Client: What surface of transcription elongation factor GreB does this 66-residue minibinder cover?

The target sequence: MNRKLLTAEGYQRLQDELNDLVRKERPEITKIVSWAASLGDRSENADYIYNKRKLREIDRRIRYLTKLFEVAHKVEYSPEQDGKAYFGAWVELENDEGEIIKFRIVGDEEIYGRKDYISLQSPIAKACLGKSVDDEIQVQTPTGKKIWYICQINYNQ

The starting binder: QDFLKEIKKLIKSSPSLEGQIIVFQIEGLIVEYEKAGGDEEEKEYLKEKMFDLADELKELIKKEEQ

Predicted complex (target, then binder):
């Protein structure tokens, strides 16, 4: 498993999720499963079947996050990054038509539920790395080559 | 393999700036999927996430075509 980079915020959020799963969600669902099991034949008990599935999903997530933290590397902001697009940067790009997009370059586990986060693994994020304002970005995409210009780079959002 | 072809076909139809961001997210997952090698558990996780994002993109495209 490759090293997994996480922003300080993402590291904390995933750590909080793991703690909540272990300390709260799993104990609670375990009690519900035990209660449902006491009501009769487990193979015909909808409450048992449903909640047992939820327990398996919780256990899968706990296992995944535990493995993630074995290889996780927290990347902190440093003022030496200013002016260039690195991990954790907010980047604004403008295309040939004057359209502007804004996103943050983050770890691949951080993008879920965030419409403004882009994984470091994304071709567009890789093309931005090490670049400065006014630099041209050329990215080969399934829909053809796209040209973007870096308009802004910030680490304070 | 057929799911990757479906995903790639979907992201080729990306129309809007909001849709473009979802496309960028999916492209990152495709890269991770191709790098996972024989780690079938990781591949299945990434596939599930790609389908979630693909569903979001489909809903956005449908809304924009109203």
């Amino acid at each position: 498993m490759n090293r997994k980079l996480l922003t300080a915020e993402g590291y904390q959020r995933l750590q909080d999720e793991l703690n909540d799963l272990v300390r709260k969600e799993r104990p609670e669902i375990t009690k519900i499963v035990s209660w449902a099991a006491s009501l009769g034949d487990r193979s015909e008990n909808a409450d048992y079947i449903y909640n047992k599935r939820k327990l398996r999903e919780i256990d899968r997530r706990i296992r995944y996050l535990t493995k993630l933290f074995e290889v996780a590397h927290k990347v902190e902001y440093s003022p030496e990054q200013d002016g260039k697009a690195y991990f954790g940067a907010w980047v604004e790009l403008e295309n040939d038509e004057g359209e502007i997009i804004k996103f943050r370059i983050v770890g691949d586990e951080e993008i879920y539920g965030r419409k403004d986060y882009i994984s470091l693994q994304s071709p567009i994020a890789k093309a931005c790395l090490g670049k400065s304002v006014d630099d041209e970005i050329q990215v080969q995409t399934p829909t053809g080559k796209k040209i973007w210009y870096i308009c802004q780079i910030n680490y304070n959002q | 393999q057929d799911f990757l072809k479906e995903i790639k076909k979907l992201i080729k139809s990306s129309p809007s700036l909001e849709g473009q961001i979802i496309v960028f997210q999916i492209e990152g997952l495709i890269v991770e999927y191709e790098k996972a090698g024989g780690d079938e558990e990781e591949k299945e996780y990434l596939k599930e996430k790609m389908f979630d994002l693909a569903d979001e993109l489909k809903e956005l495209i449908k809304k924009e075509e109203q």

Consultant: Its second helix lies across a hydrophobic patch formed by the target's Ile101, Phe103, Ile118 and Ile124. Its third helix meets a more polar area around the target's Arg60, Arg63, Tyr64 and Glu109. All structures and binding outcomes here are computed, not measured. Each design modifies the incumbent, the best binder so far, and is compared with it. Substituted residues are the binder's, and their partners are the target's.

Client: Take Lys12→Ile/Ile21→Glu/Leu29→Ser/Tyr45→Glu. Lys12 touches Pro142 and Thr143, Ile21 meets Ile101 and Phe103, Leu29 meets Tyr112, and Tyr45 lies against Tyr64 and hydrogen-bonds to Arg61 and Glu109. Is the binder improved?

Consultant: It appears not; predicted binding worsens greatly, and no reliable pose emerges. Acids facing the hydrophobic patch and Glu109 are plausible causes.

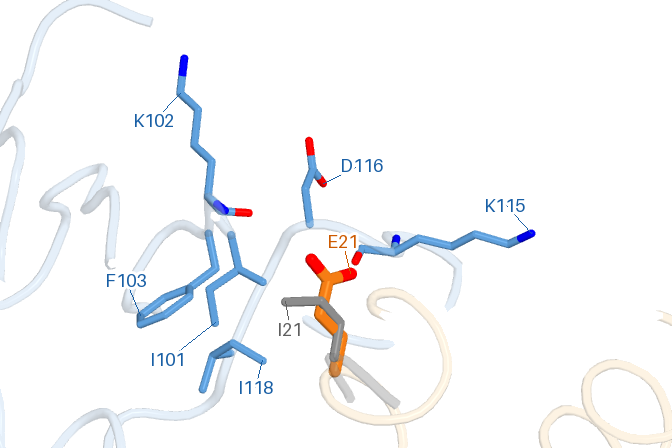
Ile21→Glu near Ile101 and Phe103, overlaid on the earlier pose, with old side chains gray, new ones orange and target residues blue. Throughout, dashed lines are the polar contacts of just the one model drawn; the text goes by what most predictions agree on, which may be fewer bonds.

Client: Does Ile11→Met/Ser14→Ala/Lys35→Asn/Tyr45→Arg strengthen binding? Ile11 touches Pro142, Ser14 has no lasting partner, Lys35 hydrogen-bonds to Gln121, and Tyr45 engages Arg61, Tyr64 and Glu109.

Consultant: Yes, predicted binding strengthens, making this the incumbent. Arg45 lies against Tyr64, hydrogen-bonds to it and forms a salt bridge with Glu109. The other three make little or no contact, so that charge pairing is a likely, though untested, explanation.

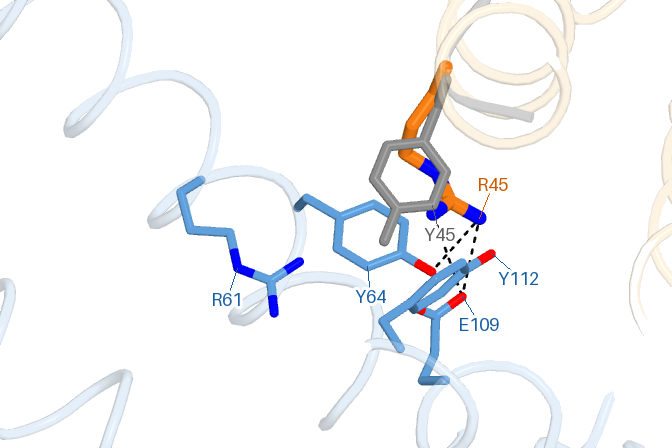
Tyr45→Arg with Arg61, Tyr64 and Glu109.

Client: Leu17 rests on Glu99 and Ile101. Glu32 pairs with Lys4 and touches Gln121 and the like-charged Asp108. Is Leu17→Asn/Glu32→Asn bad news?

Consultant: No, the predicted news is neutral, so the incumbent stays. Asn17 hydrogen-bonds to the Ile100 backbone and Asn32 to Asp108. Losing a salt bridge may offset relieving a repulsion.

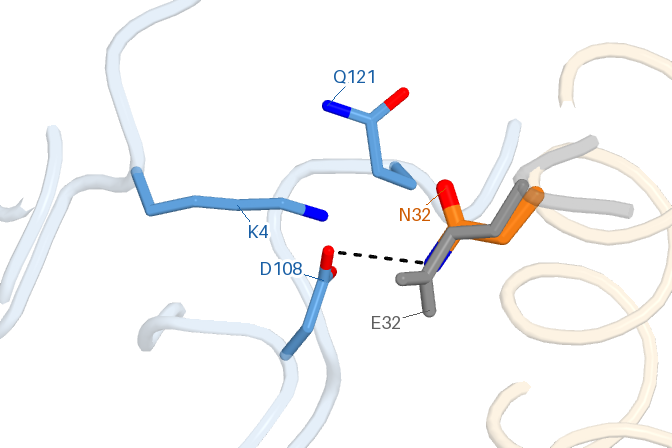
Glu32→Asn with Lys4, Asp108 and Gln121.

Client: Phe24 nestles against Ile101, Ile118 and Ile124, its backbone bonded to Ser122. Leu17 meets Glu99 and Ile101, while Glu42 and Glu56 only graze the target. Is Leu17→Ile/Phe24→Tyr/Glu42→Pro/Glu56→Gln an improvement?

Consultant: It appears not; modelled binding falls sharply. Tyr24 loses Ile118 but hydrogen-bonds to Trp148, and Arg45 loses its salt bridge. Pro42 may distort the third helix, since proline cannot donate a backbone hydrogen bond.

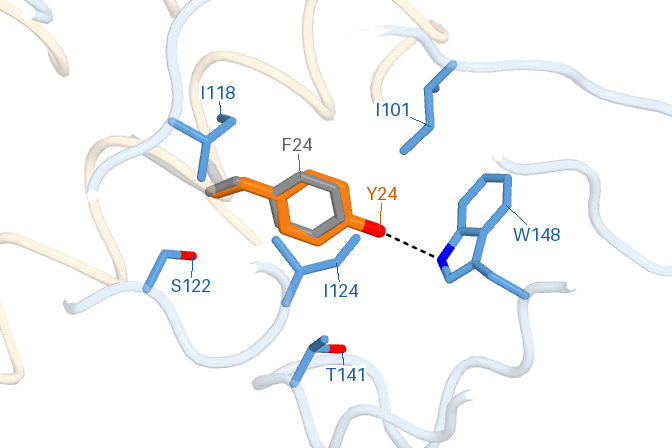
Phe24→Tyr with Ile101, Ile118, Ile124 and Trp148.

Client: Does Phe24→Gln/Leu29→Pro/Glu41→Asp/Arg45→His strengthen binding? Phe24 covers the patch, Leu29 brushes Tyr112, Glu41 pairs with Arg63, and Arg45 with Glu109.

Consultant: No, predicted binding gets far weaker, without a credible pose. Losing the aromatic ring or putting proline mid-helix could each explain it.

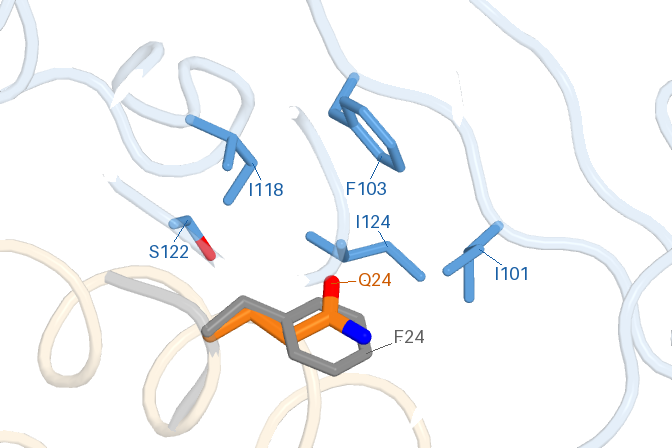
Phe24→Gln near Ile101, Ile118 and Ile124, overlaid on the earlier pose.

Client: Glu27 rests on Pro123, and Asn35 skims Gln121. Does Glu27→Phe/Asn35→Tyr spell trouble?

Consultant: Yes, predicted binding suffers badly, and the model cannot place the binder with confidence. The rings may be too bulky here, though no contacts are available to confirm that.

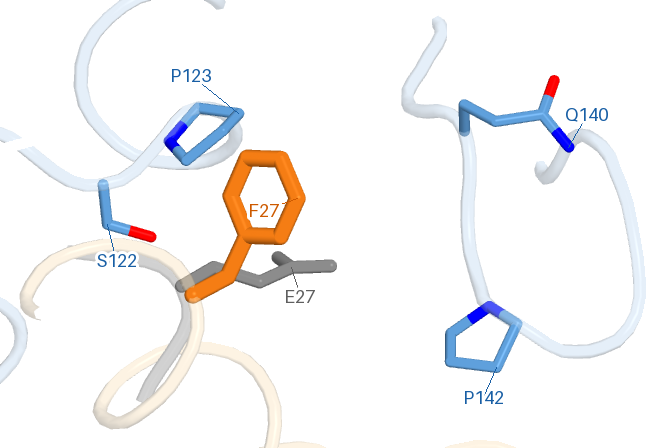
Glu27→Phe near Pro123 and Pro142, overlaid on the earlier pose.

Client: Is the binder improved by Val23→Tyr/Phe24→Leu/Gln25→Tyr/Glu32→Trp? Val23 touches Pro142, Phe24 the patch, and Glu32 Lys4. Gln25 lies against Ile111 and hydrogen-bonds to the backbone of Arg114 and Tyr117.

Consultant: It appears not; computed binding worsens and the pose changes. Leu24 and Tyr25 now meet the target's Leu18, and Trp32 lies by Arg63 and Lys67. Phe24 and Gln25 probably help fix the original placement.

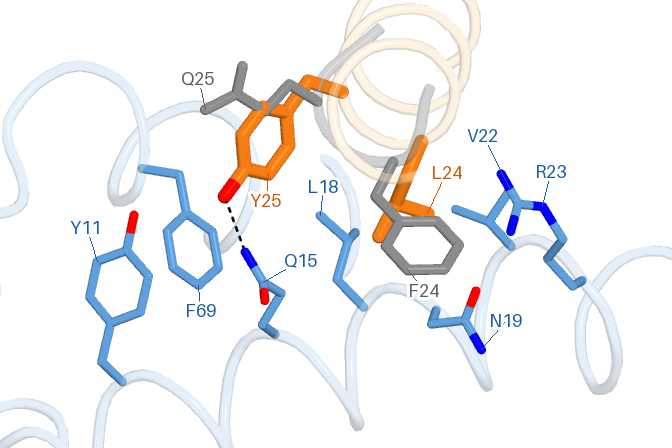
Phe24→Leu/Gln25→Tyr near Gln15, Leu18 and Phe69, with the old binder overlaid on the new pose.

Client: Pro15 sits in a loop without steady contacts, and Ile21 now only brushes Lys115 and Ile118. Does Pro15→His/Ile21→Met strengthen binding?

Consultant: Yes, it is predicted to, and this becomes the incumbent. Met21 reaches Ile101, Phe103 and Ile118, while the binder's Gln25 gains a hydrogen bond to the Ile111 backbone. Flexible methionine seems to fill the patch better. His15 has no steady partner, but could matter indirectly.

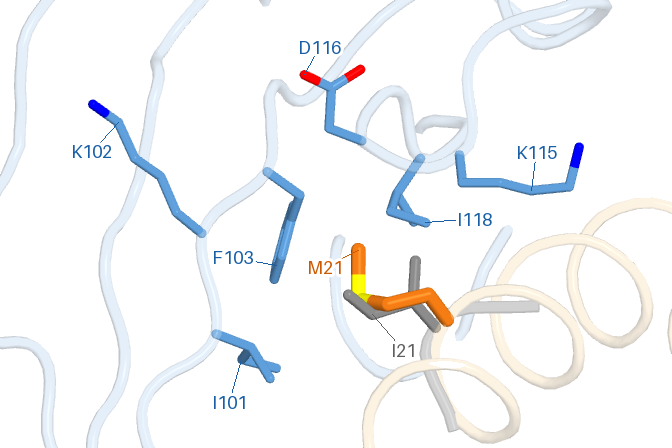
Ile21→Met with Ile101, Phe103 and Ile118.

Client: With Met21 on those three residues and Glu41 paired with Arg63, is Met21→Phe/Glu41→Asp bad news?

Consultant: Yes, predicted binding suffers heavily. Phe21 loses Ile101 and meets Lys115 and Asp116, Gln25 loses its added bond, and Asp41 lets go of Arg63. The rigid ring may shift the helix.

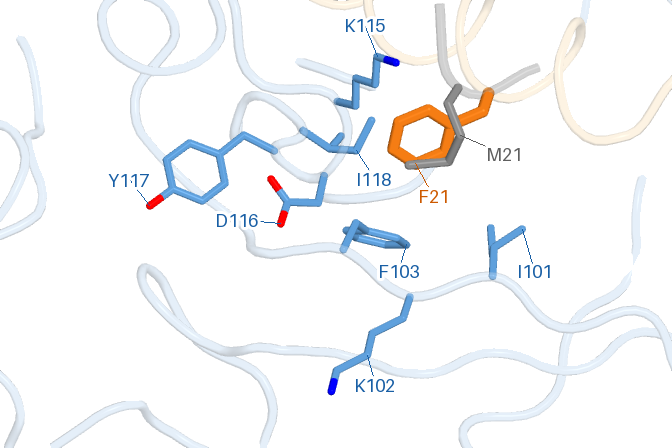
Met21→Phe with Phe103, Lys115, Asp116 and Ile118.

Client: Lys12 touches Pro142, Leu17 meets Glu99 and Ile101, Gln20 has no steady partner, and Lys49 rests on Tyr112. Is Lys12→Met/Leu17→Lys/Gln20→Tyr/Lys49→Met an improvement?

Consultant: It appears not; predicted binding worsens. Lys17 bonds to the Ile100 backbone but, unlike the earlier asparagine, gives up Ile101. Met49 leaves Tyr112. Lost packing may be responsible.

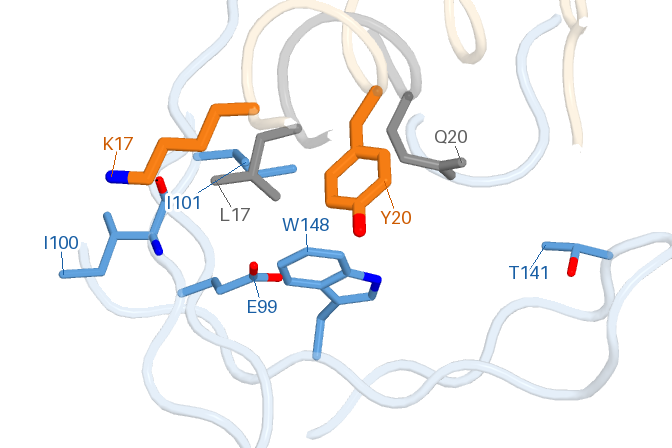
Leu17→Lys/Gln20→Tyr with Glu99, Ile100 and Ile101.

Client: Does Gln25→Trp/Gly28→Gln strengthen binding? Gln25 bonds to the backbone of Ile111, Arg114 and Tyr117, and Gly28 skims Ser119, Gln121 and Ser122.

Consultant: No, computed binding gets much weaker, with no dependable pose. Tryptophan cannot reproduce the amide's hydrogen bonding, and position 28 may lack room for a long side chain.

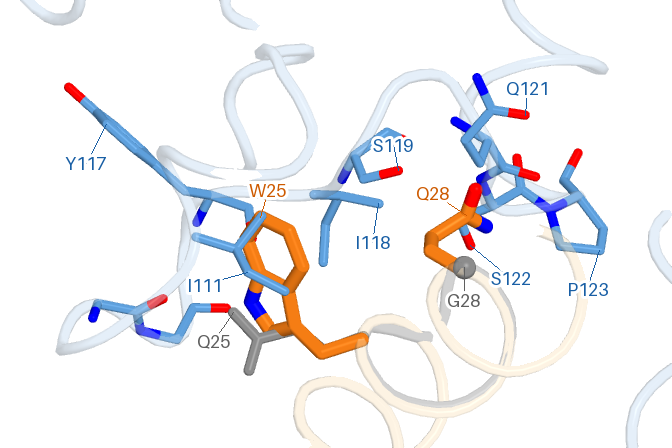
Gln25→Trp/Gly28→Gln near Ile111, Arg114, Tyr117 and Ser119, overlaid on the earlier pose.

Client: Glu27 lies on Pro123, and Val31 on Gln121. Does Glu27→Met/Val31→Ala hurt?

Consultant: No, predicted binding holds about level, and the incumbent stays. Met27 adds Pro142, but Ala31 hardly reaches Gln121, and the binder's Phe24 trades Ile101 and Ile118 for Thr141. Gains and losses may cancel.

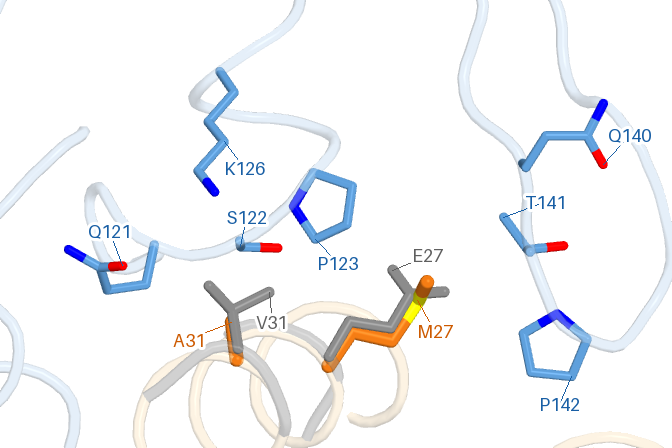
Glu27→Met/Val31→Ala with Gln121, Pro123 and Pro142.

Client: Met21 fills the patch, and Glu48 pairs with Arg60. Is the binder improved by Met21→Ser/Glu48→Arg?

Consultant: It appears not; predicted binding drops steeply. Small, polar Ser21 scarcely reaches the patch, and Arg48 forfeits the salt bridge. Both losses probably contribute.

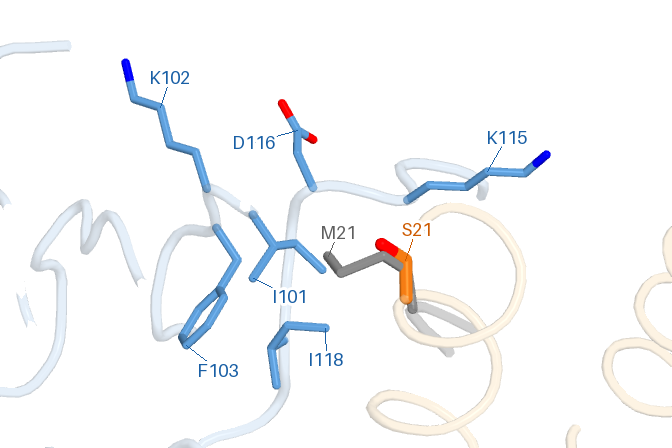
Met21→Ser with Ile101, Phe103 and Ile118.

Client: Does Gln20→Glu/Phe24→Tyr/Glu27→Asp/Glu41→Asp strengthen binding? Gln20 is unpartnered, Phe24 covers the patch, Glu27 touches Pro123, and Glu41 pairs with Arg63.

Consultant: No, modelled binding stays about the same, so nothing carries forward. Glu20 gains a salt bridge with Lys146, Asp41 loses Arg63, and Tyr24 again bonds to Trp148. Tyr24 and Asp41 thus seem tolerable, which points toward their companion substitutions in the earlier setbacks.

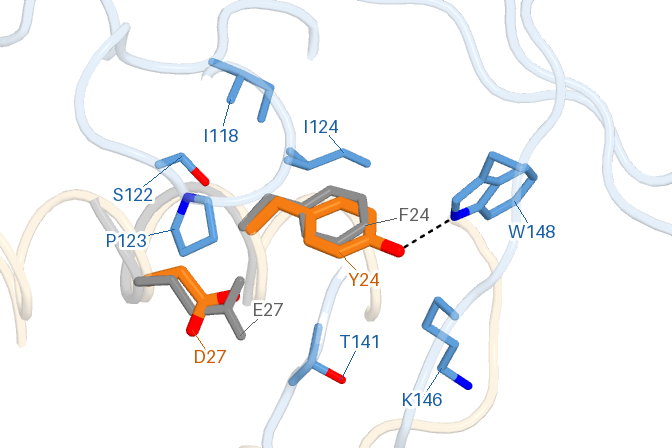
Phe24→Tyr/Glu27→Asp with Pro123, Ile124 and Trp148.

Client: Lys12 touches Pro142, Gln20 is free, Glu32 pairs with Lys4, and Arg45 with Glu109. Is Lys12→Arg/Gln20→Lys/Glu32→Asp/Arg45→Ile bad news?

Consultant: Yes, predicted binding suffers. Asp32 loses Lys4 yet stays near Asp108, and Ile45 keeps only its packing against Tyr64. New salt bridges from Lys20 to Glu99 and from the binder's Lys49 to Glu109 apparently cannot compensate.

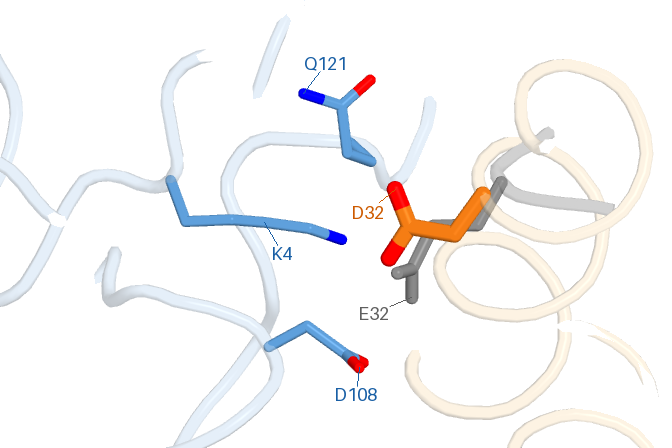
Glu32→Asp with Lys4, Asp108 and Gln121.

Client: Met21 and Phe24 share the patch, Val23 now lacks a steady partner, and Glu32 pairs with Lys4. Is Met21→Gln/Val23→Tyr/Phe24→Trp/Glu32→Tyr an improvement?

Consultant: It appears not; predicted binding worsens greatly. Trp24 packs broadly, Tyr23 reaches Pro142 and Tyr32 hydrogen-bonds to Lys4, but Gln21 exchanges Phe103 and Ile118 for a bond to the Lys102 backbone. A polar group on the patch may outweigh the added packing.

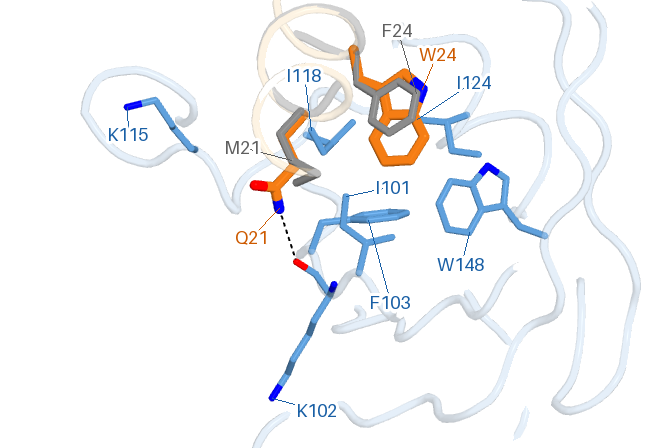
Phe24→Trp/Met21→Gln with Ile101, Lys102, Phe103 and Trp148.

Client: Which design is best overall?

Consultant: The incumbent carrying Ile11→Met/Ser14→Ala/Pro15→His/Ile21→Met/Lys35→Asn/Tyr45→Arg, which has a confidently modelled interface and is predicted to bind better than the start.

Its sequence: QDFLKEIKKLMKSAHSLEGQMIVFQIEGLIVEYENAGGDEEEKERLKEKMFDLADELKELIKKEEQ

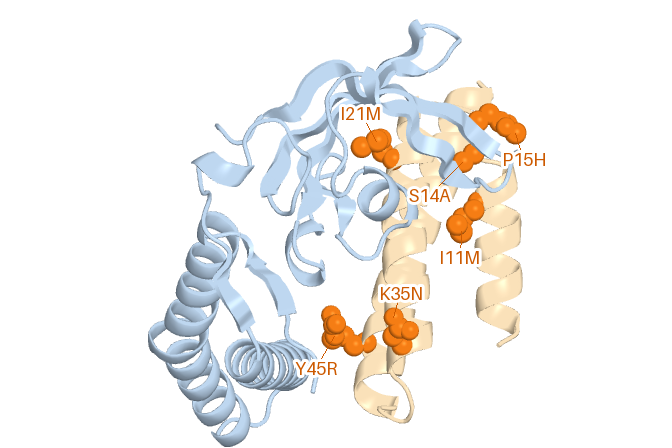
The final complex, with the target pale blue, the binder pale orange and side chains that differ from the start as orange spheres.

Client: What does this target want from a binder?

Consultant: The predictions favor flexible, hydrophobic methionine at binder position 21 and phenylalanine, or possibly tyrosine, at 24, covering the isoleucine-rich patch. They favor glutamine at 25 for backbone hydrogen bonds and glycine at 28. On the polar side, they favor Arg45 against the target's Tyr64 and Glu109, and Glu48 opposite its Arg60. Positions 17, 27, 31 and 41 accept some change.

They argue against polar residues or phenylalanine at 21, aromatic rings at 25, aspartate at 32 and proline within the contacting helices. Every design combines substitutions, so each individual preference remains an inference.